Target, the bacterial nucleoid-associated protein AC625_00065: MRGMGNMQNMMKQMQKMQKKMAEAQEELGEKKIEGTAGGGMVTVVVTGHKEIVDITIKPEVVDPDDIEMLQDLVLAATNDALKKADELTNSTMGQFTKGLNLPGGMM

Starting nanobody (VHH), numbered sequentially along the chain: QVQLQESGGGLVQPGGSLRLSCAASGFTVSSLATYWVRQAPGEGREWVSVISRSDGSTYYADSVKGRFTIARDNVKNTLYLLMDSLKSDDTAVYYCAALEVGREEEELHEHWGQGTQVTVSS

A model of the two together, with the target as the first chain:
């Protein structure tokens, strides 16, 4: 019966880990991360779940005859924000995967 | 590798003029949007001016419009900022930068120089 007790305790520990991971994942969605391009010509704000929630563009760089530069700035600011969101996710969720070989997709 | 190096900063009186230079290497200065950003003591970075890679159109922050001119020299591969009618508010470290937007797995990022100090003081 010793093996049954160890299995049940292991299942409880896994359930606690899953709950803590779910709570951390929800907290990530409350955090806001700012990405920028052009020294602030464009600013993009994302959540820790990589949802874009704001874009700010300096009016001085808005020219209907030069859309390509605005597109480049938005792209760069968005990717900067997403990269920073990945870094936040890794630093936040890394505490749950340290010392464990978890399958991909559990986070 | 994209590199940028500013020069031409210094001490100037109010109403004076100064020309900043930014030597570019690792890219042709007309192939990327290139721009100036400044940082005053104790403040965040402030965009100043940009020249577009598309048609070379120029854009200026309202705070410098009419006083500053951005230009490039494709032969010398150099970006310039011509500053006229300087004010004490223009005192800052001035950085040149270039915007590289990759379409592959390479990093999308801005390239920055080391900065050059401009001090406007009587």
């Amino acid at each position: 019966m010793r093996g049954m007790g160890n299995m049940q305790n292991m299942m409880k520990q896994m359930q606690k880990m899953q709950k803590k991971m779910a709570e951390a994942q929800e907290e990530l969605g409350e955090k806001k991360i700012e990405g920028t391009a052009g020294g602030g010509m464009v600013t993009v704000v994302v959540t820790g779940h990589k949802e874009i929630v704001d874009i700010t563009i300096k009016p001085e760089v808005v020219d209907p005859d030069d859309i390509e530069m605005l597109q480049d700035l938005v792209l760069a600011a968005t990717n900067d924000a997403l990269k920073k969101a990945d870094e936040l996710t890794n630093s936040t969720m890394g505490q749950f995967t340290k010392g464990l070989n978890l399958p991909g997709g559990m986070m | 590798q994209v590199q940028l190096q500013e020069s031409g900063g210094g001490l100037v009186q109010p109403g004076g003029s100064l020309r900043l230079s930014c030597a570019a290497s690792g890219f042709t200065v007309s192939s990327l949007a290139t721009y100036w950003v400044r940082q005053a003591p104790g403040e965040g970075r402030e965009w100043v001016s940009v020249i577009s890679r598309s048609d070379g159109s120029t854009y200026y922050a309202d705070s410098v419009k009419g006083r500053f001119t951005i230009a490039r020299d494709n032969v010398k591969n150099t970006l310039y900022l011509l500053m006229d009618s300087l004010k004490s508010d223009d005192t800052a470290v001035y950085y040149c930068a270039a915007l590289e937007v990759g379409r592959e797995e390479e990093e999308l990022h801005e390239h920055w120089g080391q900065g050059t100090q401009v001090t406007v003081s009587s």

All structures and outcomes here are computed predictions rather than measurements, and real binding may differ.

## Trial 1: Position 59

The swap is Y to F at position 59 in the binder's CDR2, where Y59 hydrogen bonds to target D63 and D66 and lies against M69. The variant ranks lower than the starting design, which remains the reference, meaning the best design so far. No reliable binding pose emerges. Phenylalanine lacks only the hydroxyl, so the ring alone is probably insufficient beside these aspartates.

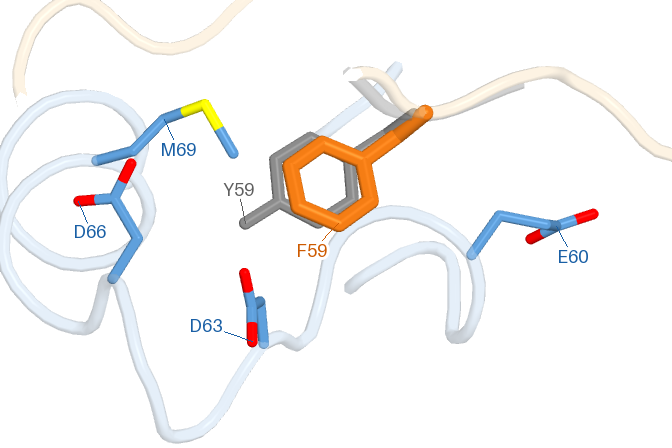
Y to F at position 59, with the old side chain in gray, the new one in orange, and target E60, D63, D66 and M69 in blue. The close-ups each come from a single predicted structure, whose polar contacts are dashed; only those that persist from model to model count as bonds in the text.

## Trial 2: Position 53

R to N at position 53 replaces a CDR2 arginine that forms salt bridges with target E68 and D72. Predicted binding is greatly reduced, and the binder cannot be placed with confidence. Short, neutral asparagine likely offers neither the reach nor the charge that this acidic helix favors.

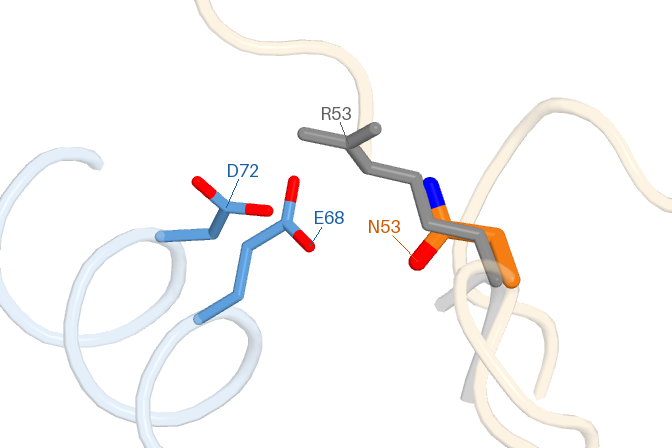
R to N at position 53, overlaid on the reference pose, with target E68 and D72.

## Trial 3: Positions 52 and 54

S to M at position 52 is paired with S to R at position 54. Both CDR2 serines hydrogen bond to target D66. The pair comes out far behind in the prediction, with no dependable pose. Larger side chains may crowd D66, though neither swap is tested alone.

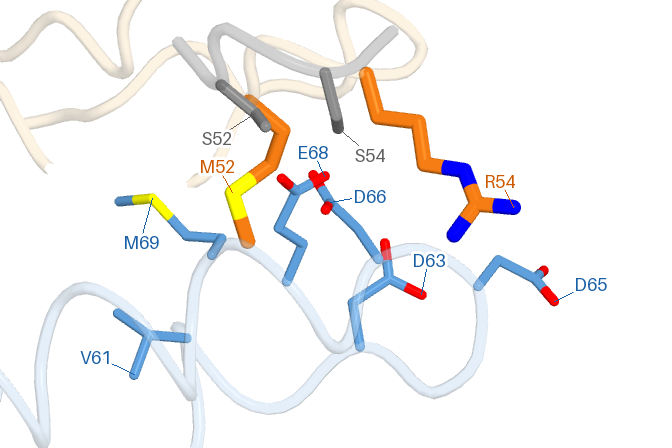
S to M at position 52 and S to R at position 54, near target D63, D66, E68 and M69.

## Trial 4: Positions 52 and 54

The same serines bonded to target D66 now undergo S to K at position 52 and S to R at position 54. This combination is predicted to diminish binding. K52 forms salt bridges with target D63 and D66, and R54 with E68, but binder Y59 loses its bond to D66 and its contact with M69. The new charge pairs may come at the cost of displacing the tyrosine.

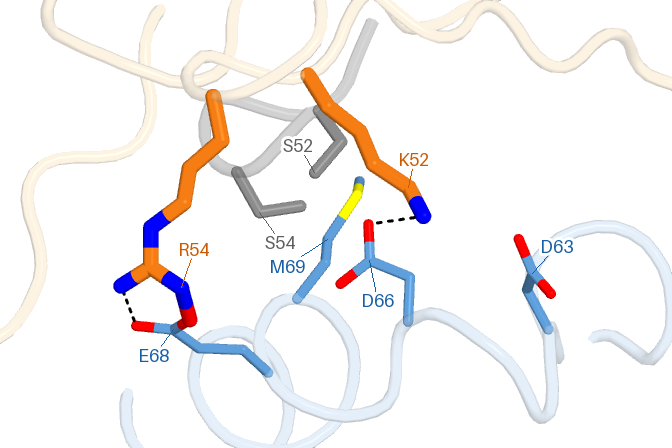
S to K at position 52 and S to R at position 54, with target D63, D66, E68 and M69.

## Trial 5: Position 59

Y to R at position 59 replaces the tyrosine touching target D63, D66 and M69. Predicted binding is essentially unchanged, and the reference keeps Y59. The arginine lies against target V61, forms a salt bridge with D63 and hydrogen bonds to the V62 backbone. These contacts plausibly compensate for those given up.

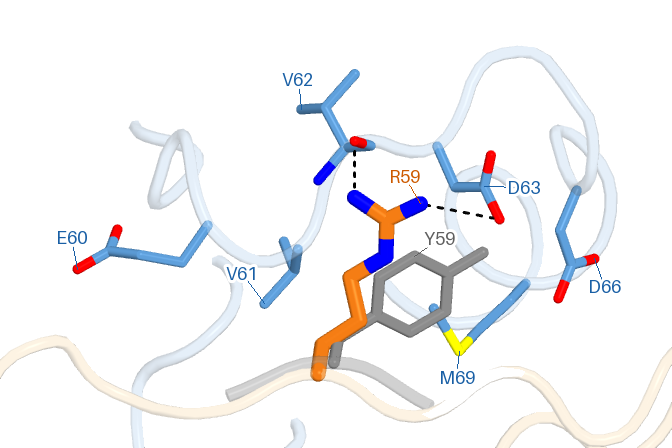
Y to R at position 59, with target V61, V62, D63 and D66.

## Trial 6: Positions 34 and 54

T to M at position 34 in CDR1 accompanies S to R at position 54. T34 has no stable target contact, while S54 bonds to target D66. The variant ranks lower. M34 also makes no lasting contact, and R54 forms a salt bridge with target D66 and a hydrogen bond to the D65 backbone. These seemingly favorable contacts do not explain the decline.

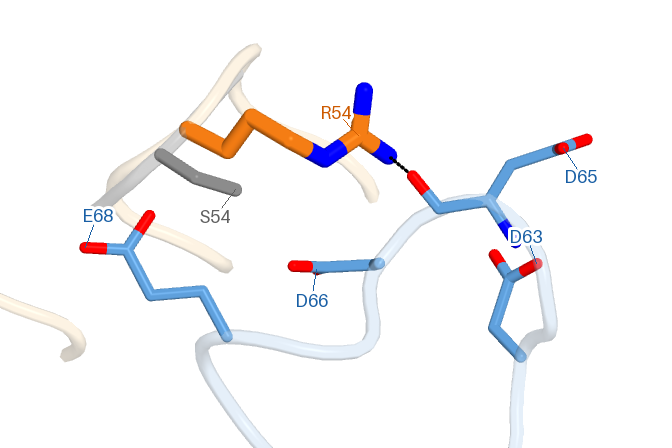
S to R at position 54, with target D63, D65, D66 and E68.

## Trial 7: Positions 53 and 59

This trial combines R to S at position 53 with Y to P at position 59. R53 pairs with target E68 and D72, and Y59 meets D63, D66 and M69. The combination is predicted to be severely damaging, and its pose is uncertain. Both sets of side-chain interactions are probably lost, and proline may also distort the backbone.

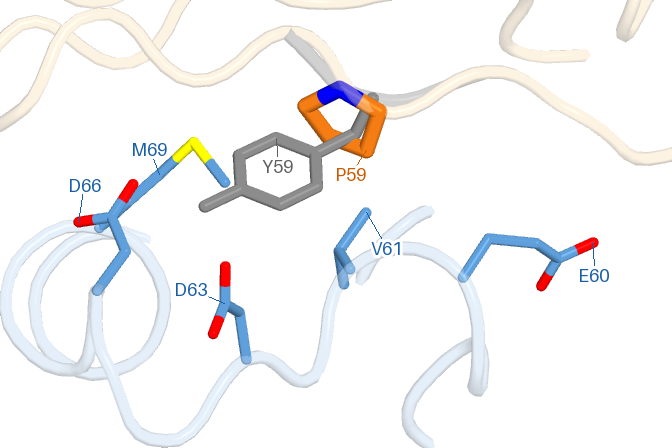
Y to P at position 59, overlaid on the reference pose, with target D63, D66 and M69.

## Trial 8: Position 35

Y to E at position 35 changes a CDR1 residue resting on target G38 and M41. The variant ranks far lower and yields no trustworthy pose. Glutamate likely covers this glycine and methionine surface poorly, while adding negative charge near an already acidic site.

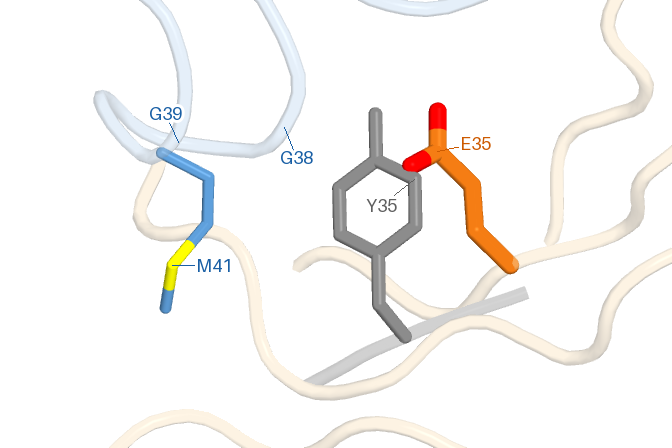
Y to E at position 35, with target G38, G39 and M41.

## Trial 9: Positions 57 and 105

The swaps are S to R at position 57 in CDR2 and E to S at position 105 in CDR3. S57 only grazes target D66, and E105 has no persistent contact. Together they are predicted to boost binding, and both enter the reference.

R57 forms a salt bridge with target D63 and lies against D66, although binder S54 loses its bond to D66. S105 remains without a steady partner. The new salt bridge is a plausible cause, but removing negative charge at position 105 may also help, and the effects cannot be separated.

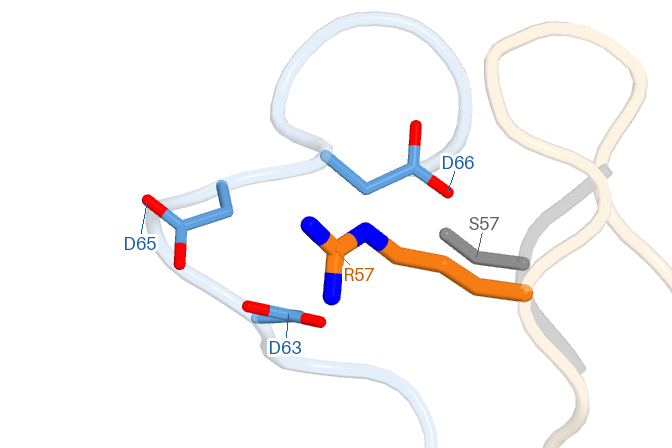
S to R at position 57, with target D63, D65 and D66.

## Trial 10: Position 108

L to P at position 108 alters a CDR3 leucine with no stable target contact in the current reference. The swap is predicted to be tolerated, ranking about level, and is not carried forward. Proline meets target L75, A76 and N79, so added contact does not by itself guarantee a gain.

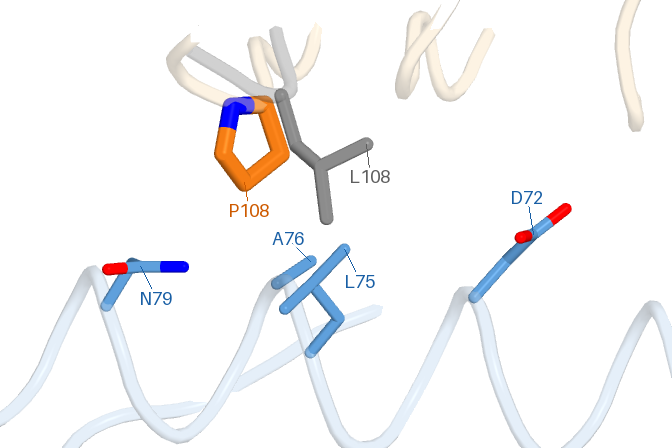
L to P at position 108, with target L75, A76 and N79.

## Trial 11: Positions 35 and 52

Y to V at position 35 comes with S to I at position 52. Y35 covers target G38 and M41, and S52 hydrogen bonds to D66. Predicted binding is sharply reduced, with no well-defined pose. Valine offers less packing surface and isoleucine has no hydroxyl, so either or both could be responsible.

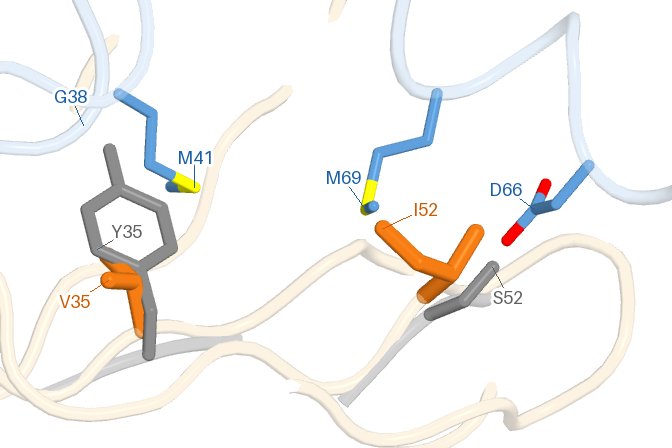
Y to V at position 35 and S to I at position 52, overlaid on the reference pose, with target G38, M41, D66 and M69.

## Trial 12: Positions 52 and 101

S to R at position 52 is combined with V to Y at position 101 in CDR3. S52 bonds to target D66, and V101 sits against D72. The variant comes out far behind in the prediction. R52 pairs with target D63, while Y101 only brushes D72. Binder Y59 also loses its packing against target V61 and M69, as does binder L99 against D72, suggesting that added bulk disturbs the neighboring fit.

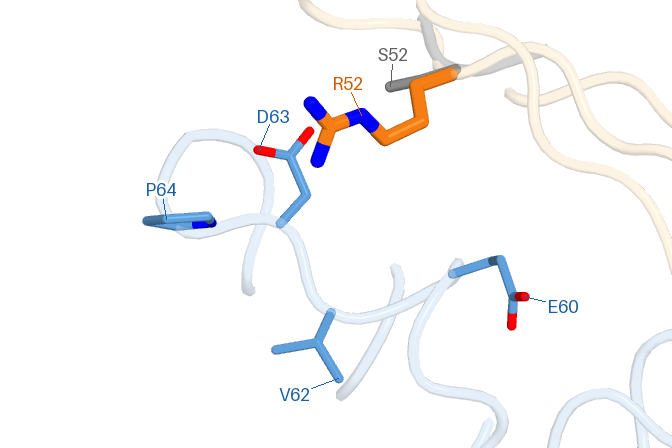
S to R at position 52, with the reference binder overlaid on the new pose, near target E60, V62, D63 and P64.

## Trial 13: Position 108

L to I at position 108 replaces the CDR3 leucine that lacks a steady target partner. Predicted binding is improved, and this variant becomes the reference.

I108 nestles against target L75, A76 and N79, and binder L99 gains contact with A76. Binder R53 loses its packing against target E68 and its salt bridge to D72, and binder E110 loses contact with A37. Proline reaches the same residues as isoleucine without a gain, so the advantage may lie in how the branched side chain fits the helix or shapes the loop.

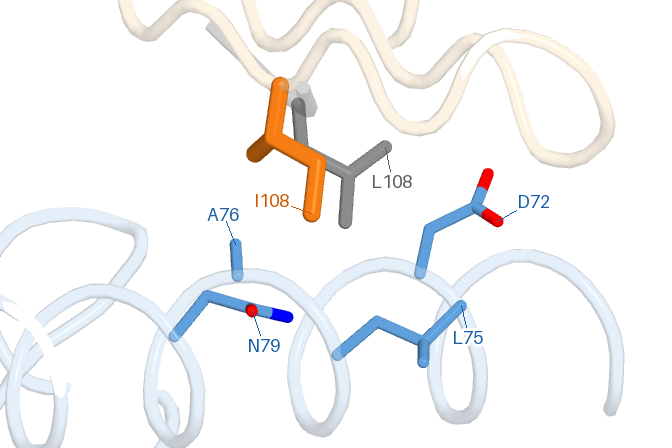
L to I at position 108, with target L75, A76 and N79.

## Trial 14: Position 99

L to H at position 99 changes a CDR3 leucine seated against target D72, L73 and A76. The swap is predicted to diminish binding greatly. Histidine touches target A37 and A76 but leaves D72 and L73. Binder R103 loses a salt bridge with target D72, and binder I108 loses contact with L75, although CDR2 gains contacts. A polar ring probably fits this largely nonpolar patch poorly and unsettles CDR3.

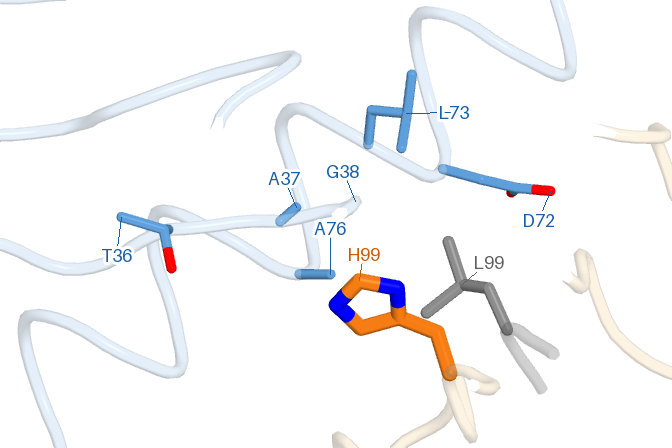
L to H at position 99, with target A37, D72, L73 and A76.

## Trial 15: Position 59

Y to G at position 59 removes a side chain that now lies against target V61, D63 and M69 and bonds to D63 and D66. The variant ranks lower. Glycine scarcely reaches target E60, and binder W47 and V50 lose contact with V61 and M69, respectively. New hydrogen bonds from binder S52 and R53 apparently do not make up for the missing side chain.

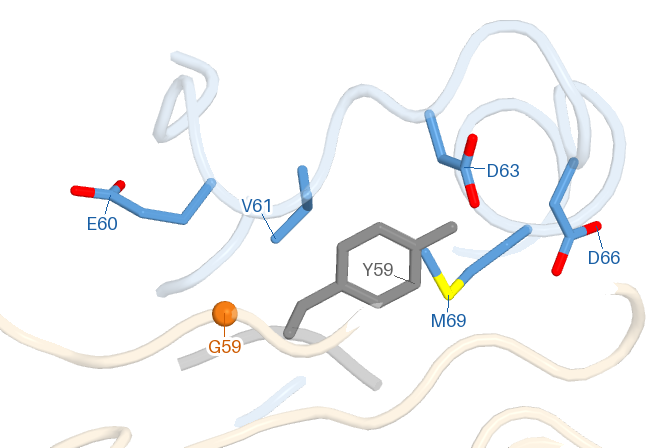
Y to G at position 59, with target E60, V61, D63, D66 and M69.

## Trial 16: Positions 59 and 103

Y to H at position 59 is paired with R to Y at position 103 in CDR3. Y59 contacts target V61, D63, D66 and M69, while R103 pairs with D72 and rests on L75. Predicted binding is reduced. H59 keeps the bond to target D66 and the packing against D63 and M69, but bonds to the E60 backbone instead of D63. Y103 makes no stable contact, so the lost salt bridge may contribute, though neither swap is isolated.

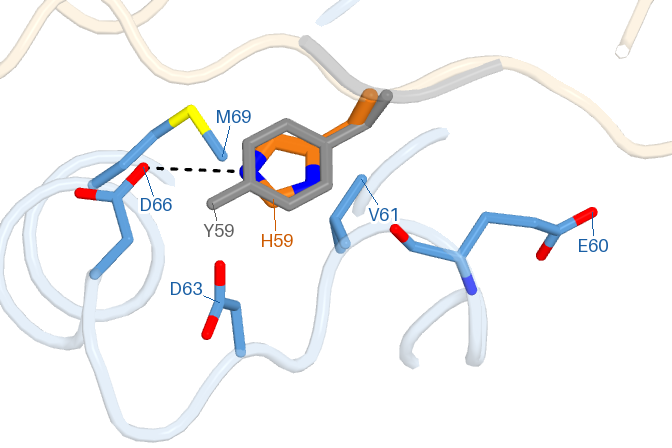
Y to H at position 59, with target E60, D63, D66 and M69.

## Trial 17: Position 99

L to Y at position 99 replaces the leucine against target D72, L73 and A76. This is predicted to be highly damaging, and the binder's placement is unresolved. Taken with histidine, the result suggests that this site favors an aliphatic side chain over a ring bearing polar groups.

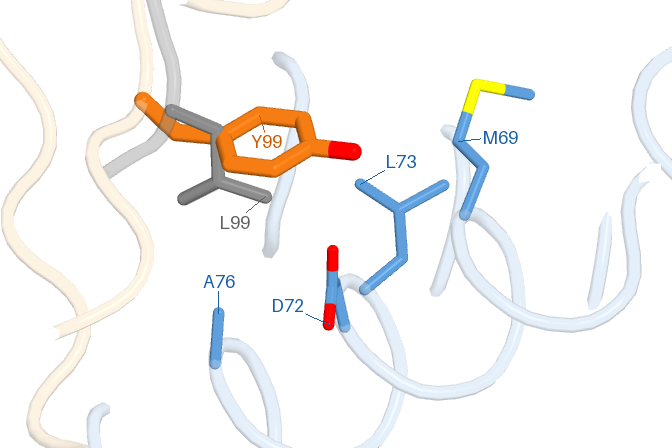
L to Y at position 99, with target M69, D72, L73 and A76.

## Trial 18: Positions 101 and 110

V to N at position 101 and E to N at position 110 both alter CDR3. V101 touches target D72, and E110 hydrogen bonds to the G38 backbone. The variant ranks far lower. Neither asparagine holds a target contact, and binder A33, V37 and L99 lose packing, despite gains at W47 and R53. CDR3 may be less well anchored, with each swap's share unknown.

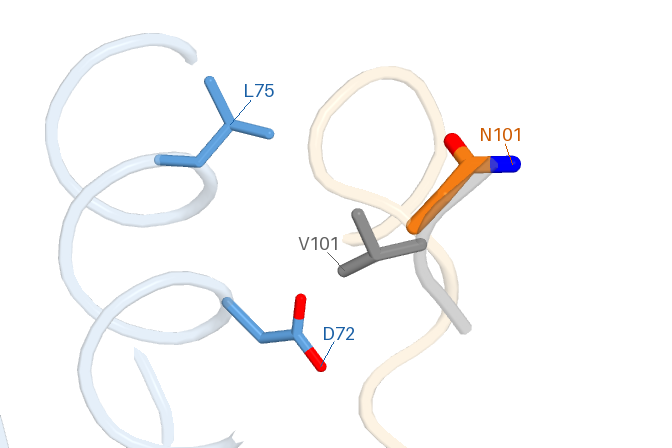
V to N at position 101, with target D72 and L75.

## What the predictions favor

The best design overall is the reference from trial 13: QVQLQESGGGLVQPGGSLRLSCAASGFTVSSLATYWVRQAPGEGREWVSVISRSDGRTYYADSVKGRFTIARDNVKNTLYLLMDSLKSDDTAVYYCAALEVGRESEEIHEHWGQGTQVTVSS

It carries S to R at position 57, E to S at position 105 and L to I at position 108. It ranks far higher than the start, and its interface is predicted with moderate confidence.

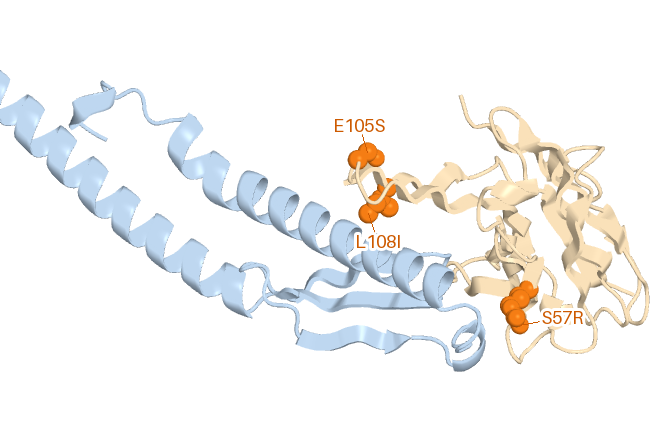
The whole final complex, with the target in pale blue, the binder in pale orange and side chains that differ from the start as orange spheres.

Against the target's acidic stretch from D63 to D72, the predictions favor binder arginines at positions 53, 57 and 103, although the evidence for the latter two comes from paired swaps. Position 59 suits a long side chain that both packs and makes polar bonds, with tyrosine retained and arginine comparable. Small serines appear preferable at 52 and 54, since every combination enlarging them ranks lower, even when new salt bridges form.

Along the target helix from D72 to N79, the predictions favor the binder's aliphatic L99, V101 and I108. Around target G38, G39 and M41, the modelled interface rests on aromatic Y35, the unvaried framework residues V37 and W47, and the hydrogen bond from E110 to the target backbone. The changes to avoid are acidic charge at 35, added bulk at 52 and 54, loss of arginine at 53, phenylalanine or glycine at 59, and polar rings at 99.